The site considered here, on an IPExxxVDY family protein from Runella, posed a problem of mixed chemistry. Its strands and loops placed aliphatic and aromatic side chains among charged groups and exposed backbone, so a binder had to cover nonpolar surface while accommodating polar neighbours. All structures and changes in binding described below were computed, and none was measured.

Target sequence: MEKLTILKNRYGDFCDSIIECLSYKLHYNNRIIEMTTLTRNIEFTDKNVYEIVKFRFTKIKEFKFYEEKGSVNYVVVLGGNFLKIENTYIFDFIPWGENLTTLGDIRKSDFYIICEEFDFEFKQYFDV

Starting design, a 93-residue minibinder: DREFIRYVVSRLKEVVGESKSKEEALRRLAALKKEVERIIEEEYKSEEARAMAENLFKKAERYVRYKFEPGFTGDFNKAIDNLADTLERKFLK

The two are predicted to dock like this:
């Protein structure tokens, strides 16, 4: 099963996810974005099960994370728009509408990553 | 702080549920936000409570922009309860 499909099956559109870490690294001229989220596993419908999801985005084509004065964008409050178009992945965490598929519309977002490769891993989140 | 967050959630449900237009909802949300900010300052609410309130208002504001579009079928009360649960787990350990 394709990796983006596996991600969506487990976490949906990442609605209400909290971005706990967002790291932009330059390693030997390669841009790497790492992101850690606290996210609900939507496969559990009888209770809220939370996981820590760690992303690694590589072969970055575009990256935007913008917060206006007095604005916070570290929570995915309405869910993201995650697409694969040919060999490119698009992760739009603040989409300007439903089911947007054009780059012009996606670039209106304040927070998106466009890349050719990504990976993710997860672990259980335990309440303290 | 849990009671404060539940108060904020209750007021957001009221404003979003009662408003008849996007413009009315956004105006009422702005007024409520100022009231909540005053409460946070006057009652010395924690930085965590402030962060939680800010995100709750962000969700409500964005939700309202979609609520009045044709074909919208969302349930704000459930959506805001879900965000509050997530925020409480993160910020109110």
């Amino acid at each position: 099963m394709e990796k983006l499909t596996i991600l969506k099956n487990r976490y949906g559109d990442f609605c209400d996810s909290i971005i706990e870490c967002l790291s932009y690294k330059l390693h030997y001229n390669n841009r790497i974005i790492e992101m850690t989220t606290l996210t609900r596993n939507i496969e559990f419908t009888d209770k809220n099960v939370y996981e820590i999801v760690k992303f690694r985005f590589t072969k970055i084509k575009e990256f935007k994370f913008y917060e206006e004065k007095g604005s916070v964008n570290y929570v995915v409050v309405l869910g993201g728009n995650f697409l694969k178009i040919e060999n490119t992945y698009i992760f739009d965490f603040i989409p300007w509408g439903e089911n947007l598929t054009t780059l012009g519309d996606i670039r209106k977002s304040d927070f998106y990553i466009i890349c050719e490769e990504f990976d993710f891993e997860f672990k259980q989140y335990f309440d303290v | 702080d849990r009671e404060f967050i539940r108060y904020v959630v209750s007021r957001l449900k009221e404003v979003v549920g009662e408003s008849k237009s996007k413009e009315e909802a956004l105006r009422r949300l702005a007024a409520l936000k100022k009231e909540v900010e005053r409460i946070i300052e006057e009652e010395y609410k924690s930085e965590e409570a402030r962060a939680m309130a800010e995100n709750l208002f962000k969700k409500a504001e964005r939700y309202v922009r979609y609520k009045f579009e044709p074909g919208f079928t969302g349930d704000f009360n459930k959506a805001i309860d879900n965000l509050a649960d997530t925020l409480e787990r993160k910020f109110l350990k």

The binder's third helix lay along target loop residues S71 to L78, with its K59 reaching the target's D16. Its fourth helix faced a region that included target strand residues I18, L38 and Y50. Each candidate was built on the current lead, initially the starting design, and compared with it. All substitutions were in the binder.

## Candidate 1: N55→S/Y66→M

N55→S/Y66→M merited a look, in that it left predicted binding about the same. On the third helix, N55 had hydrogen bonded to target Y74 and rested against Y74 and V75, whereas the shorter serine only grazed that loop. Methionine likewise skimmed target L78, which Y66 had contacted. The contacts did not explain why these losses cost so little, and the lead was unchanged.

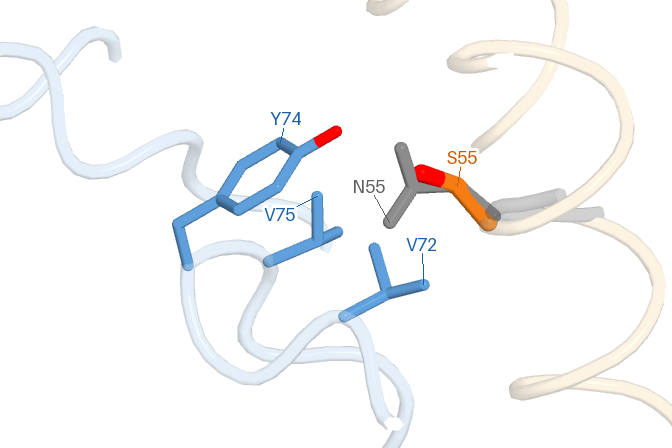
N55→S beside target V72, Y74 and V75, with the old side chain gray, the new one orange and target residues blue. Each close-up shows one of several predicted models, with close polar atoms joined by dashes; the text counts only contacts that most of the models share.

## Candidate 2: N55→L

If tested, N55→L would be expected to fall behind the current lead. Leucine kept the nonpolar contacts with target Y74 and V75 and added V72, but could not hydrogen bond to Y74. In this background the added contact apparently did not repay the lost bond, and the substitution was set aside.

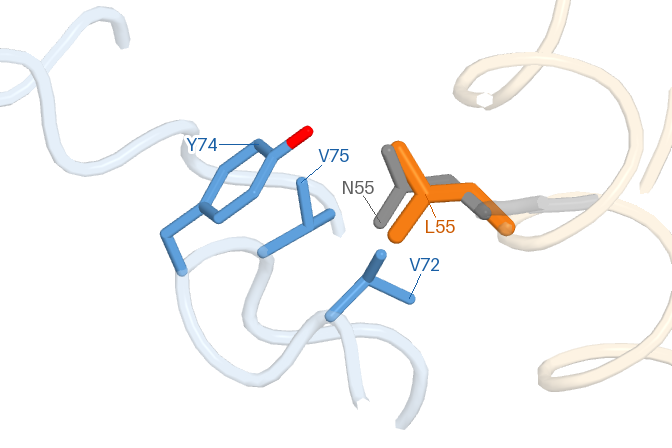
N55→L with target V72, Y74 and V75.

## Candidate 3: K90→F

For K90→F, the computed verdict was improved binding. On the fourth helix, lysine had lain across target I18 and L38 and formed a salt bridge with E20. Phenylalanine gave up the bridge and kept both aliphatic partners, which a broad, nonpolar ring probably covered better. Binder K59 also gained contact with target L78, while binder R89 lost a backbone hydrogen bond to target Y125. This candidate became the lead.

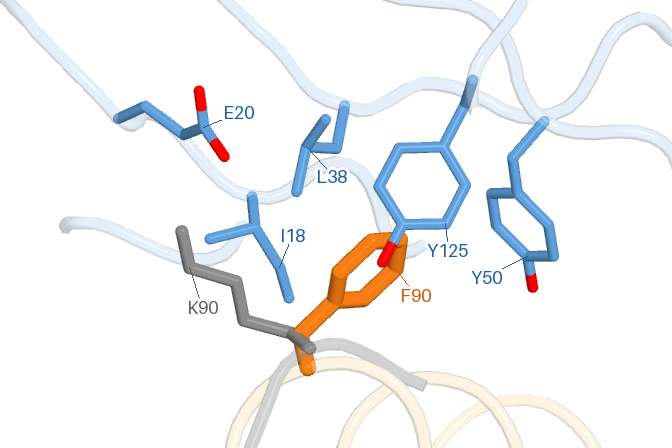
K90→F among target I18, E20, L38, Y50 and Y125.

## Candidate 4: N55→L/Y66→F

The N55→L/Y66→F variant was predicted to bind better. In the current lead, N55 touched only target V75, so leucine added V72 with no hydrogen bond left to sacrifice. Removing the hydroxyl at binder position 66 kept the ring against target L78 and exchanged E98 for W96 and G97, less polar company that plausibly suited phenylalanine. Leucine alone had been unfavorable, but in a different background, so neither substitution could be credited separately. Both were carried forward.

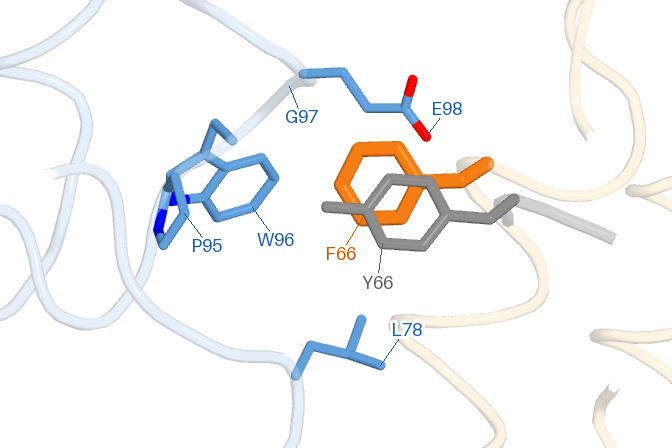
Y66→F with target L78, P95, W96, G97 and E98.

## Candidate 5: R65→Q/T86→N

R65→Q/T86→N was notable for sharply impairing predicted binding. Arginine on the third helix had rested against target W96, whereas glutamine found no lasting partner, and binder F66 also lost W96. On the fourth helix, asparagine kept threonine's hydrogen bonds to target R40 and Y50 and added I18 and the backbone of D16, but binder F90 lost its contact with target Y50. Poorer coverage of these aromatic residues may have been responsible, although the two substitutions could not be separated. Neither was kept.

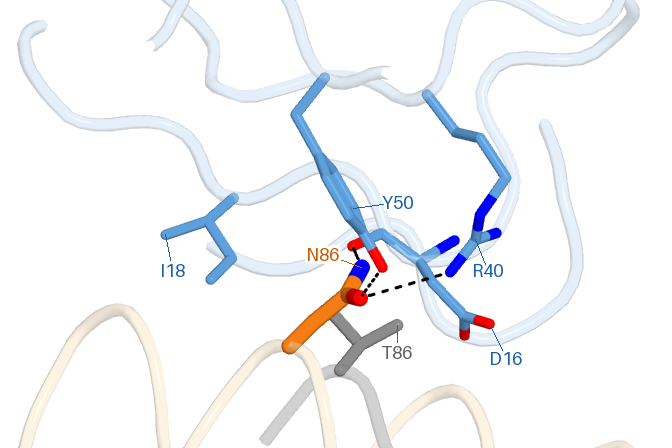
T86→N near target D16, I18, R40 and Y50.

## Candidate 6: R89→H

In a test, R89→H would be expected to trail the current lead. This fourth-helix arginine had formed a salt bridge with target D127 and a hydrogen bond to the backbone of N48, while lying against Y50. Histidine retained only Y50, probably because it was shorter and largely uncharged. Arginine stayed.

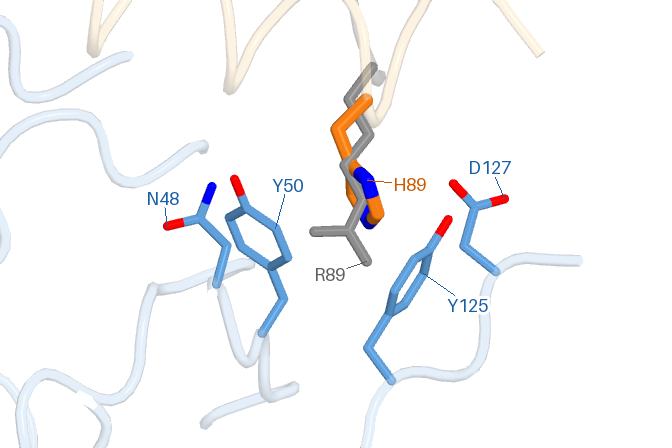
R89→H with target N48, Y50, Y125 and D127.

## Candidate 7: K67→H

The modelled verdict on K67→H was stronger binding. Lysine at this third-helix position had made no persistent contact with the target. Histidine settled against target L78 and E98 and hydrogen bonded to E98, its polar ring seemingly suited to a spot where a leucine adjoined a carboxylate. Although binder K59 and F66 lost their contacts with L78, this candidate became the lead.

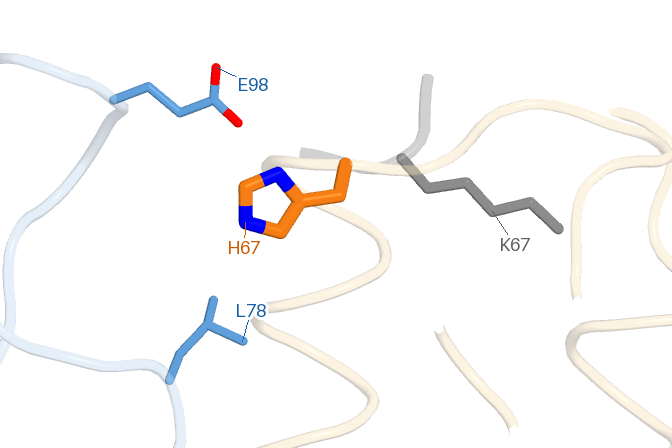
K67→H beside target L78 and E98.

## Candidate 8: F90→Y

The interface of the F90→Y variant was computed to bind less well. In the current lead, F90 sat among target I18, L38, Y50 and Y125. Tyrosine held the aliphatic pair and touched E20 but lost both target tyrosines, suggesting that its hydroxyl shifted the ring from a favorable seat. Phenylalanine was retained.

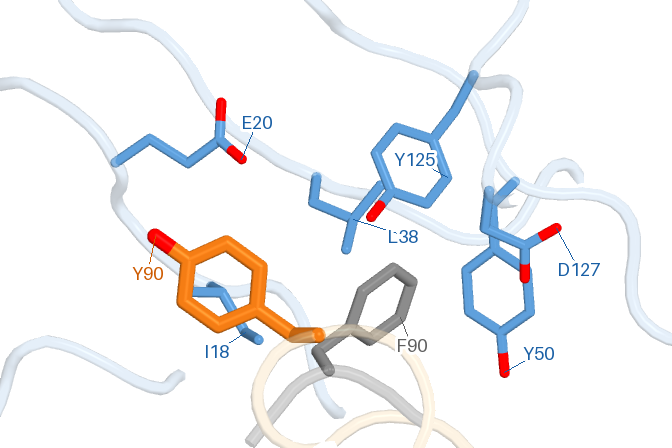
F90→Y among target I18, E20, L38, Y50, Y125 and D127.

## Candidate 9: F90→M

F90→M deserved attention because it greatly weakened predicted binding. Of phenylalanine's partners on the target, methionine kept only I18, losing L38, Y50 and Y125. Hydrophobicity alone therefore seemed insufficient, since a slender, flexible chain did not span the patch as the ring had. The lead stood.

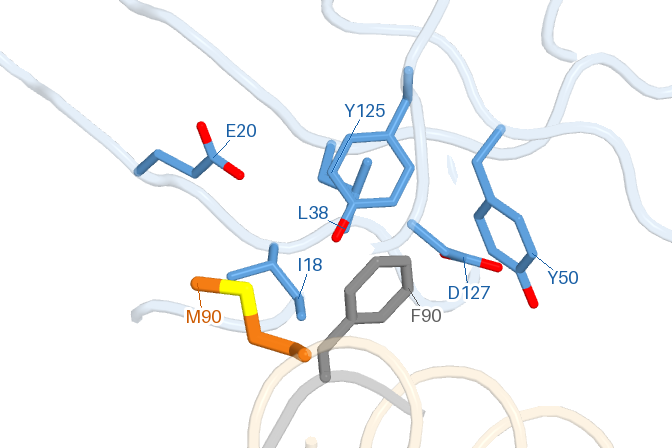
F90→M with target I18, E20, L38, Y50, Y125 and D127.

## Candidate 10: Y63→E

Put to the test, Y63→E would be expected to finish far behind the current lead. Tyrosine on the third helix had leaned on target L78, while glutamate, a poor match for leucine, made no sustained contact. Binder K58 also lost its hold on target V72, N73 and V77, so the disturbance appeared to spread along the helix. The substitution was discarded.

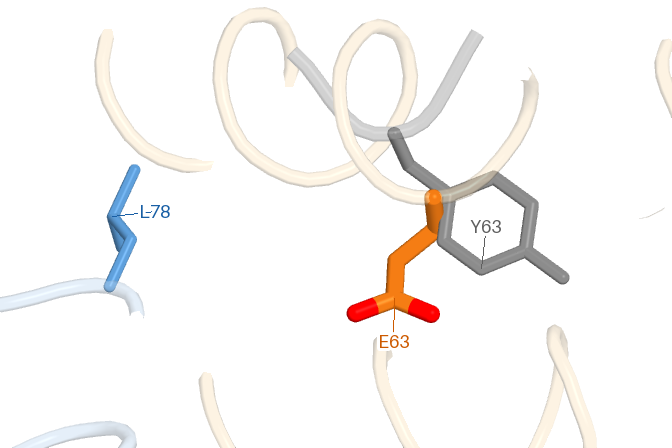
Y63→E next to target L78.

## Candidate 11: F90→Q

For F90→Q, the predicted verdict was much poorer binding. Like methionine, glutamine reached target I18 but not L38, Y50 or Y125. That polar and nonpolar chains of similar length both fared so badly pointed to the ring's shape as the important property. F90 remained.

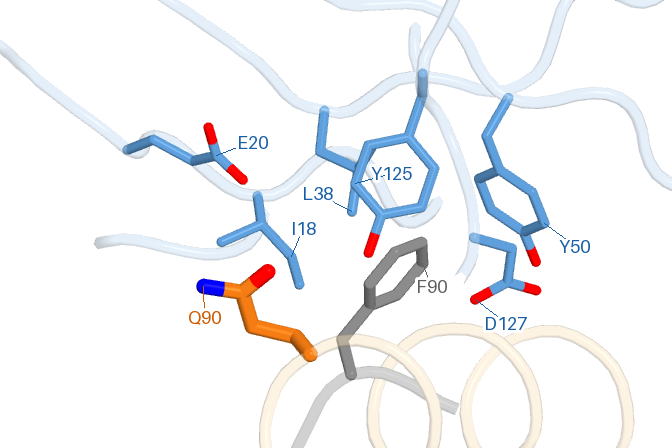
F90→Q surrounded by target I18, E20, L38, Y50, Y125 and D127.

## Candidate 12: R65→F

The R65→F variant was modelled as binding about as well as the current lead. Phenylalanine lay against target W96, as arginine had. Both offer a flat group to an indole ring, which suggested that covering W96 mattered more here than positive charge. With no clear gain, arginine was kept.

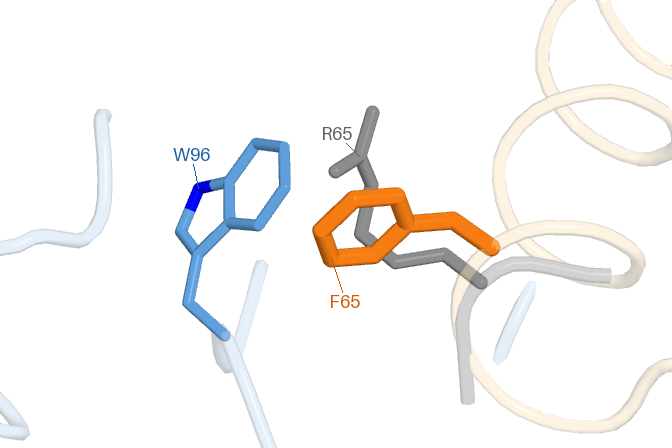
R65→F against target W96.

## Candidate 13: R62→H

R62→H was instructive in that it severely reduced predicted binding. Arginine had extended from the third helix to target I94 and hydrogen bonded to the backbone of P95. Histidine, presumably too short for either, touched L78 instead. Binder Y63 also lost target L78 and binder F66 lost target W96. The lead did not change.

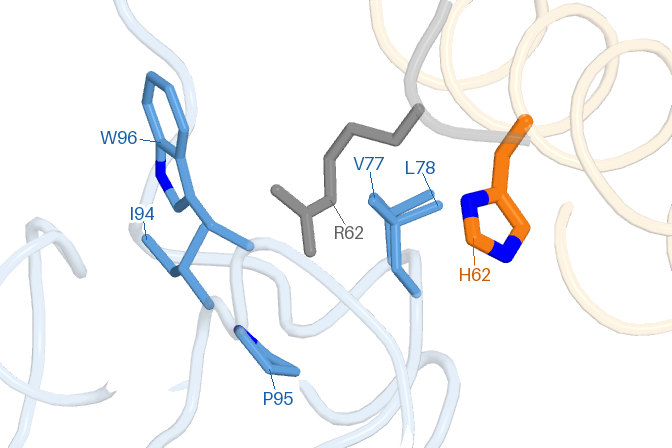
R62→H with target V77, L78, I94, P95 and W96.

## Candidate 14: L55→F

If assayed, L55→F would be expected to place below the current lead. Phenylalanine added target N73, Y74 and V77 to leucine's V72 and V75, but binder K58 exchanged its hydrogen bond to the backbone of target V72 for one to S71. The larger ring may have crowded this loop despite touching more of it. Leucine stayed.

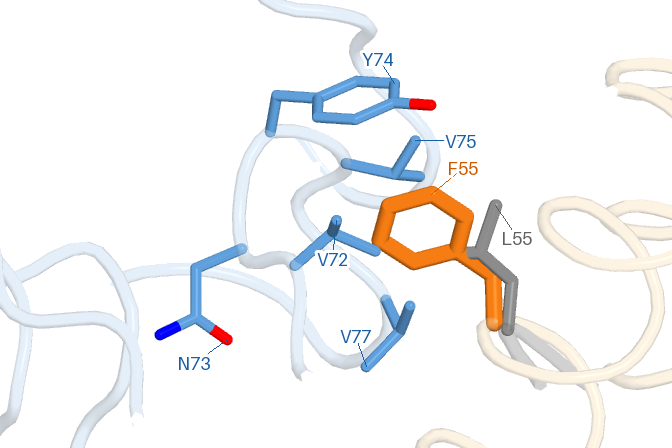
L55→F along target V72, N73, Y74, V75 and V77.

## Candidate 15: E54→D/L55→M

The computed verdict on E54→D/L55→M was weaker binding. Binder E54 had only brushed target G70 and V72, whereas aspartate hydrogen bonded to S71 and the backbone of V72. Methionine kept leucine's valine partners, while binder K58 lost target V77. The contacts offered no clear explanation or way to divide responsibility, and the pair was dropped.

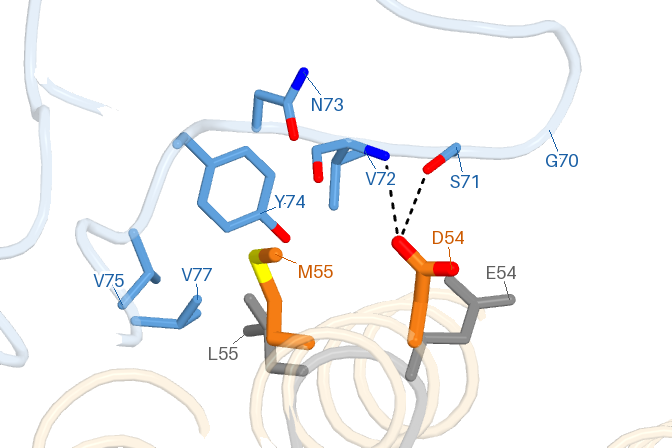
E54→D/L55→M near target G70, S71, V72, N73, Y74, V75 and V77.

## Candidate 16: F66→L

For the F66→L variant, the interface was predicted to be weaker. Leucine still met target W96 but no longer G97. A flat ring probably lay more closely over the tryptophan and the adjoining glycine backbone than a branched chain could. F66 was retained.

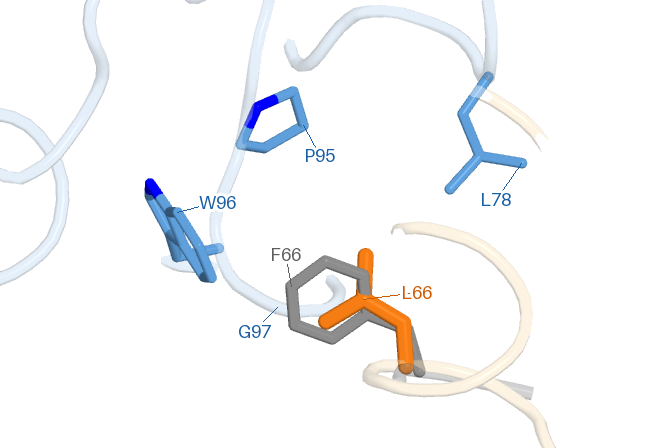
F66→L with target L78, P95, W96 and G97.

## Candidate 17: K58→Y

K58→Y warranted a look because it substantially impaired predicted binding. Lysine on the third helix had hydrogen bonded to target N73 and the backbone of V72 while resting along V77. Tyrosine preserved the N73 and V77 contacts but only pressed against V72, without the backbone bond. A flexible amine seemed to fit this loop better than a bulky ring, and lysine stayed.

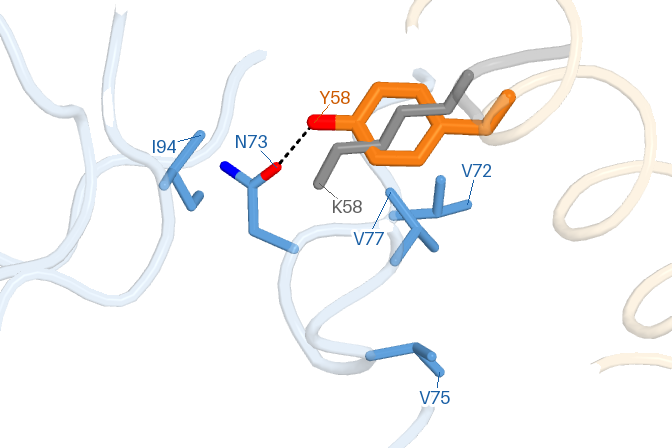
K58→Y among target V72, N73, V75, V77 and I94.

## What the predictions favored

The best design was candidate 7, carrying N55→L/Y66→F/K67→H/K90→F. It was predicted to bind far better than the starting design, through a confidently modelled interface.

Final sequence: DREFIRYVVSRLKEVVGESKSKEEALRRLAALKKEVERIIEEEYKSEEARAMAELLFKKAERYVRFHFEPGFTGDFNKAIDNLADTLERFFLK

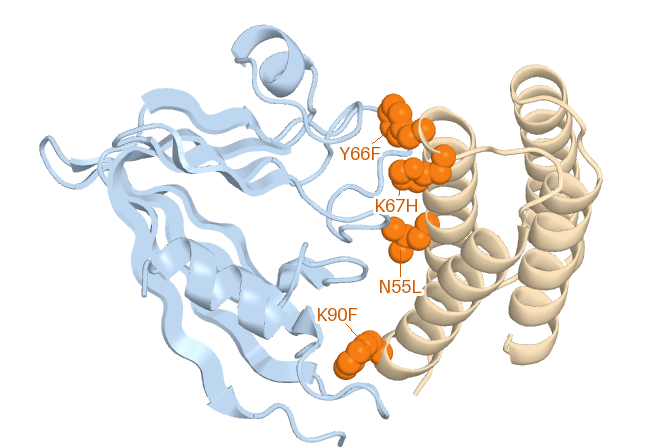
The final complex, with the target pale blue, the binder pale orange and side chains that differ from the start as orange spheres.

On the binder's fourth helix, the predictions favored phenylalanine at position 90, spanning target I18, L38, Y50 and Y125, and arginine at 89, reaching target D127 and N48. On the third helix they favored long donors for the target backbone, with K58 at V72 and R62 at P95. Binder K59, paired with target D16, was never varied.

Ring-bearing binder residues covered the neighbouring loops: Y63 at target L78, F66 at W96 and G97, and H67 between L78 and E98. Target W96 accepted either arginine or phenylalanine from binder position 65. Leucine at binder position 55 served the target's V72 and V75, though its benefit was never isolated.

The predictions argued most strongly against flexible chains at binder position 90, an acid at 63, histidine at 62, tyrosine at 58 and the R65→Q/T86→N pair. They also disfavored tyrosine at 90, histidine at 89, leucine at 66 and phenylalanine at 55. Overall, they favored well-fitted rings on the target's nonpolar patches, with long basic side chains preserved where they reached backbone or carboxylates.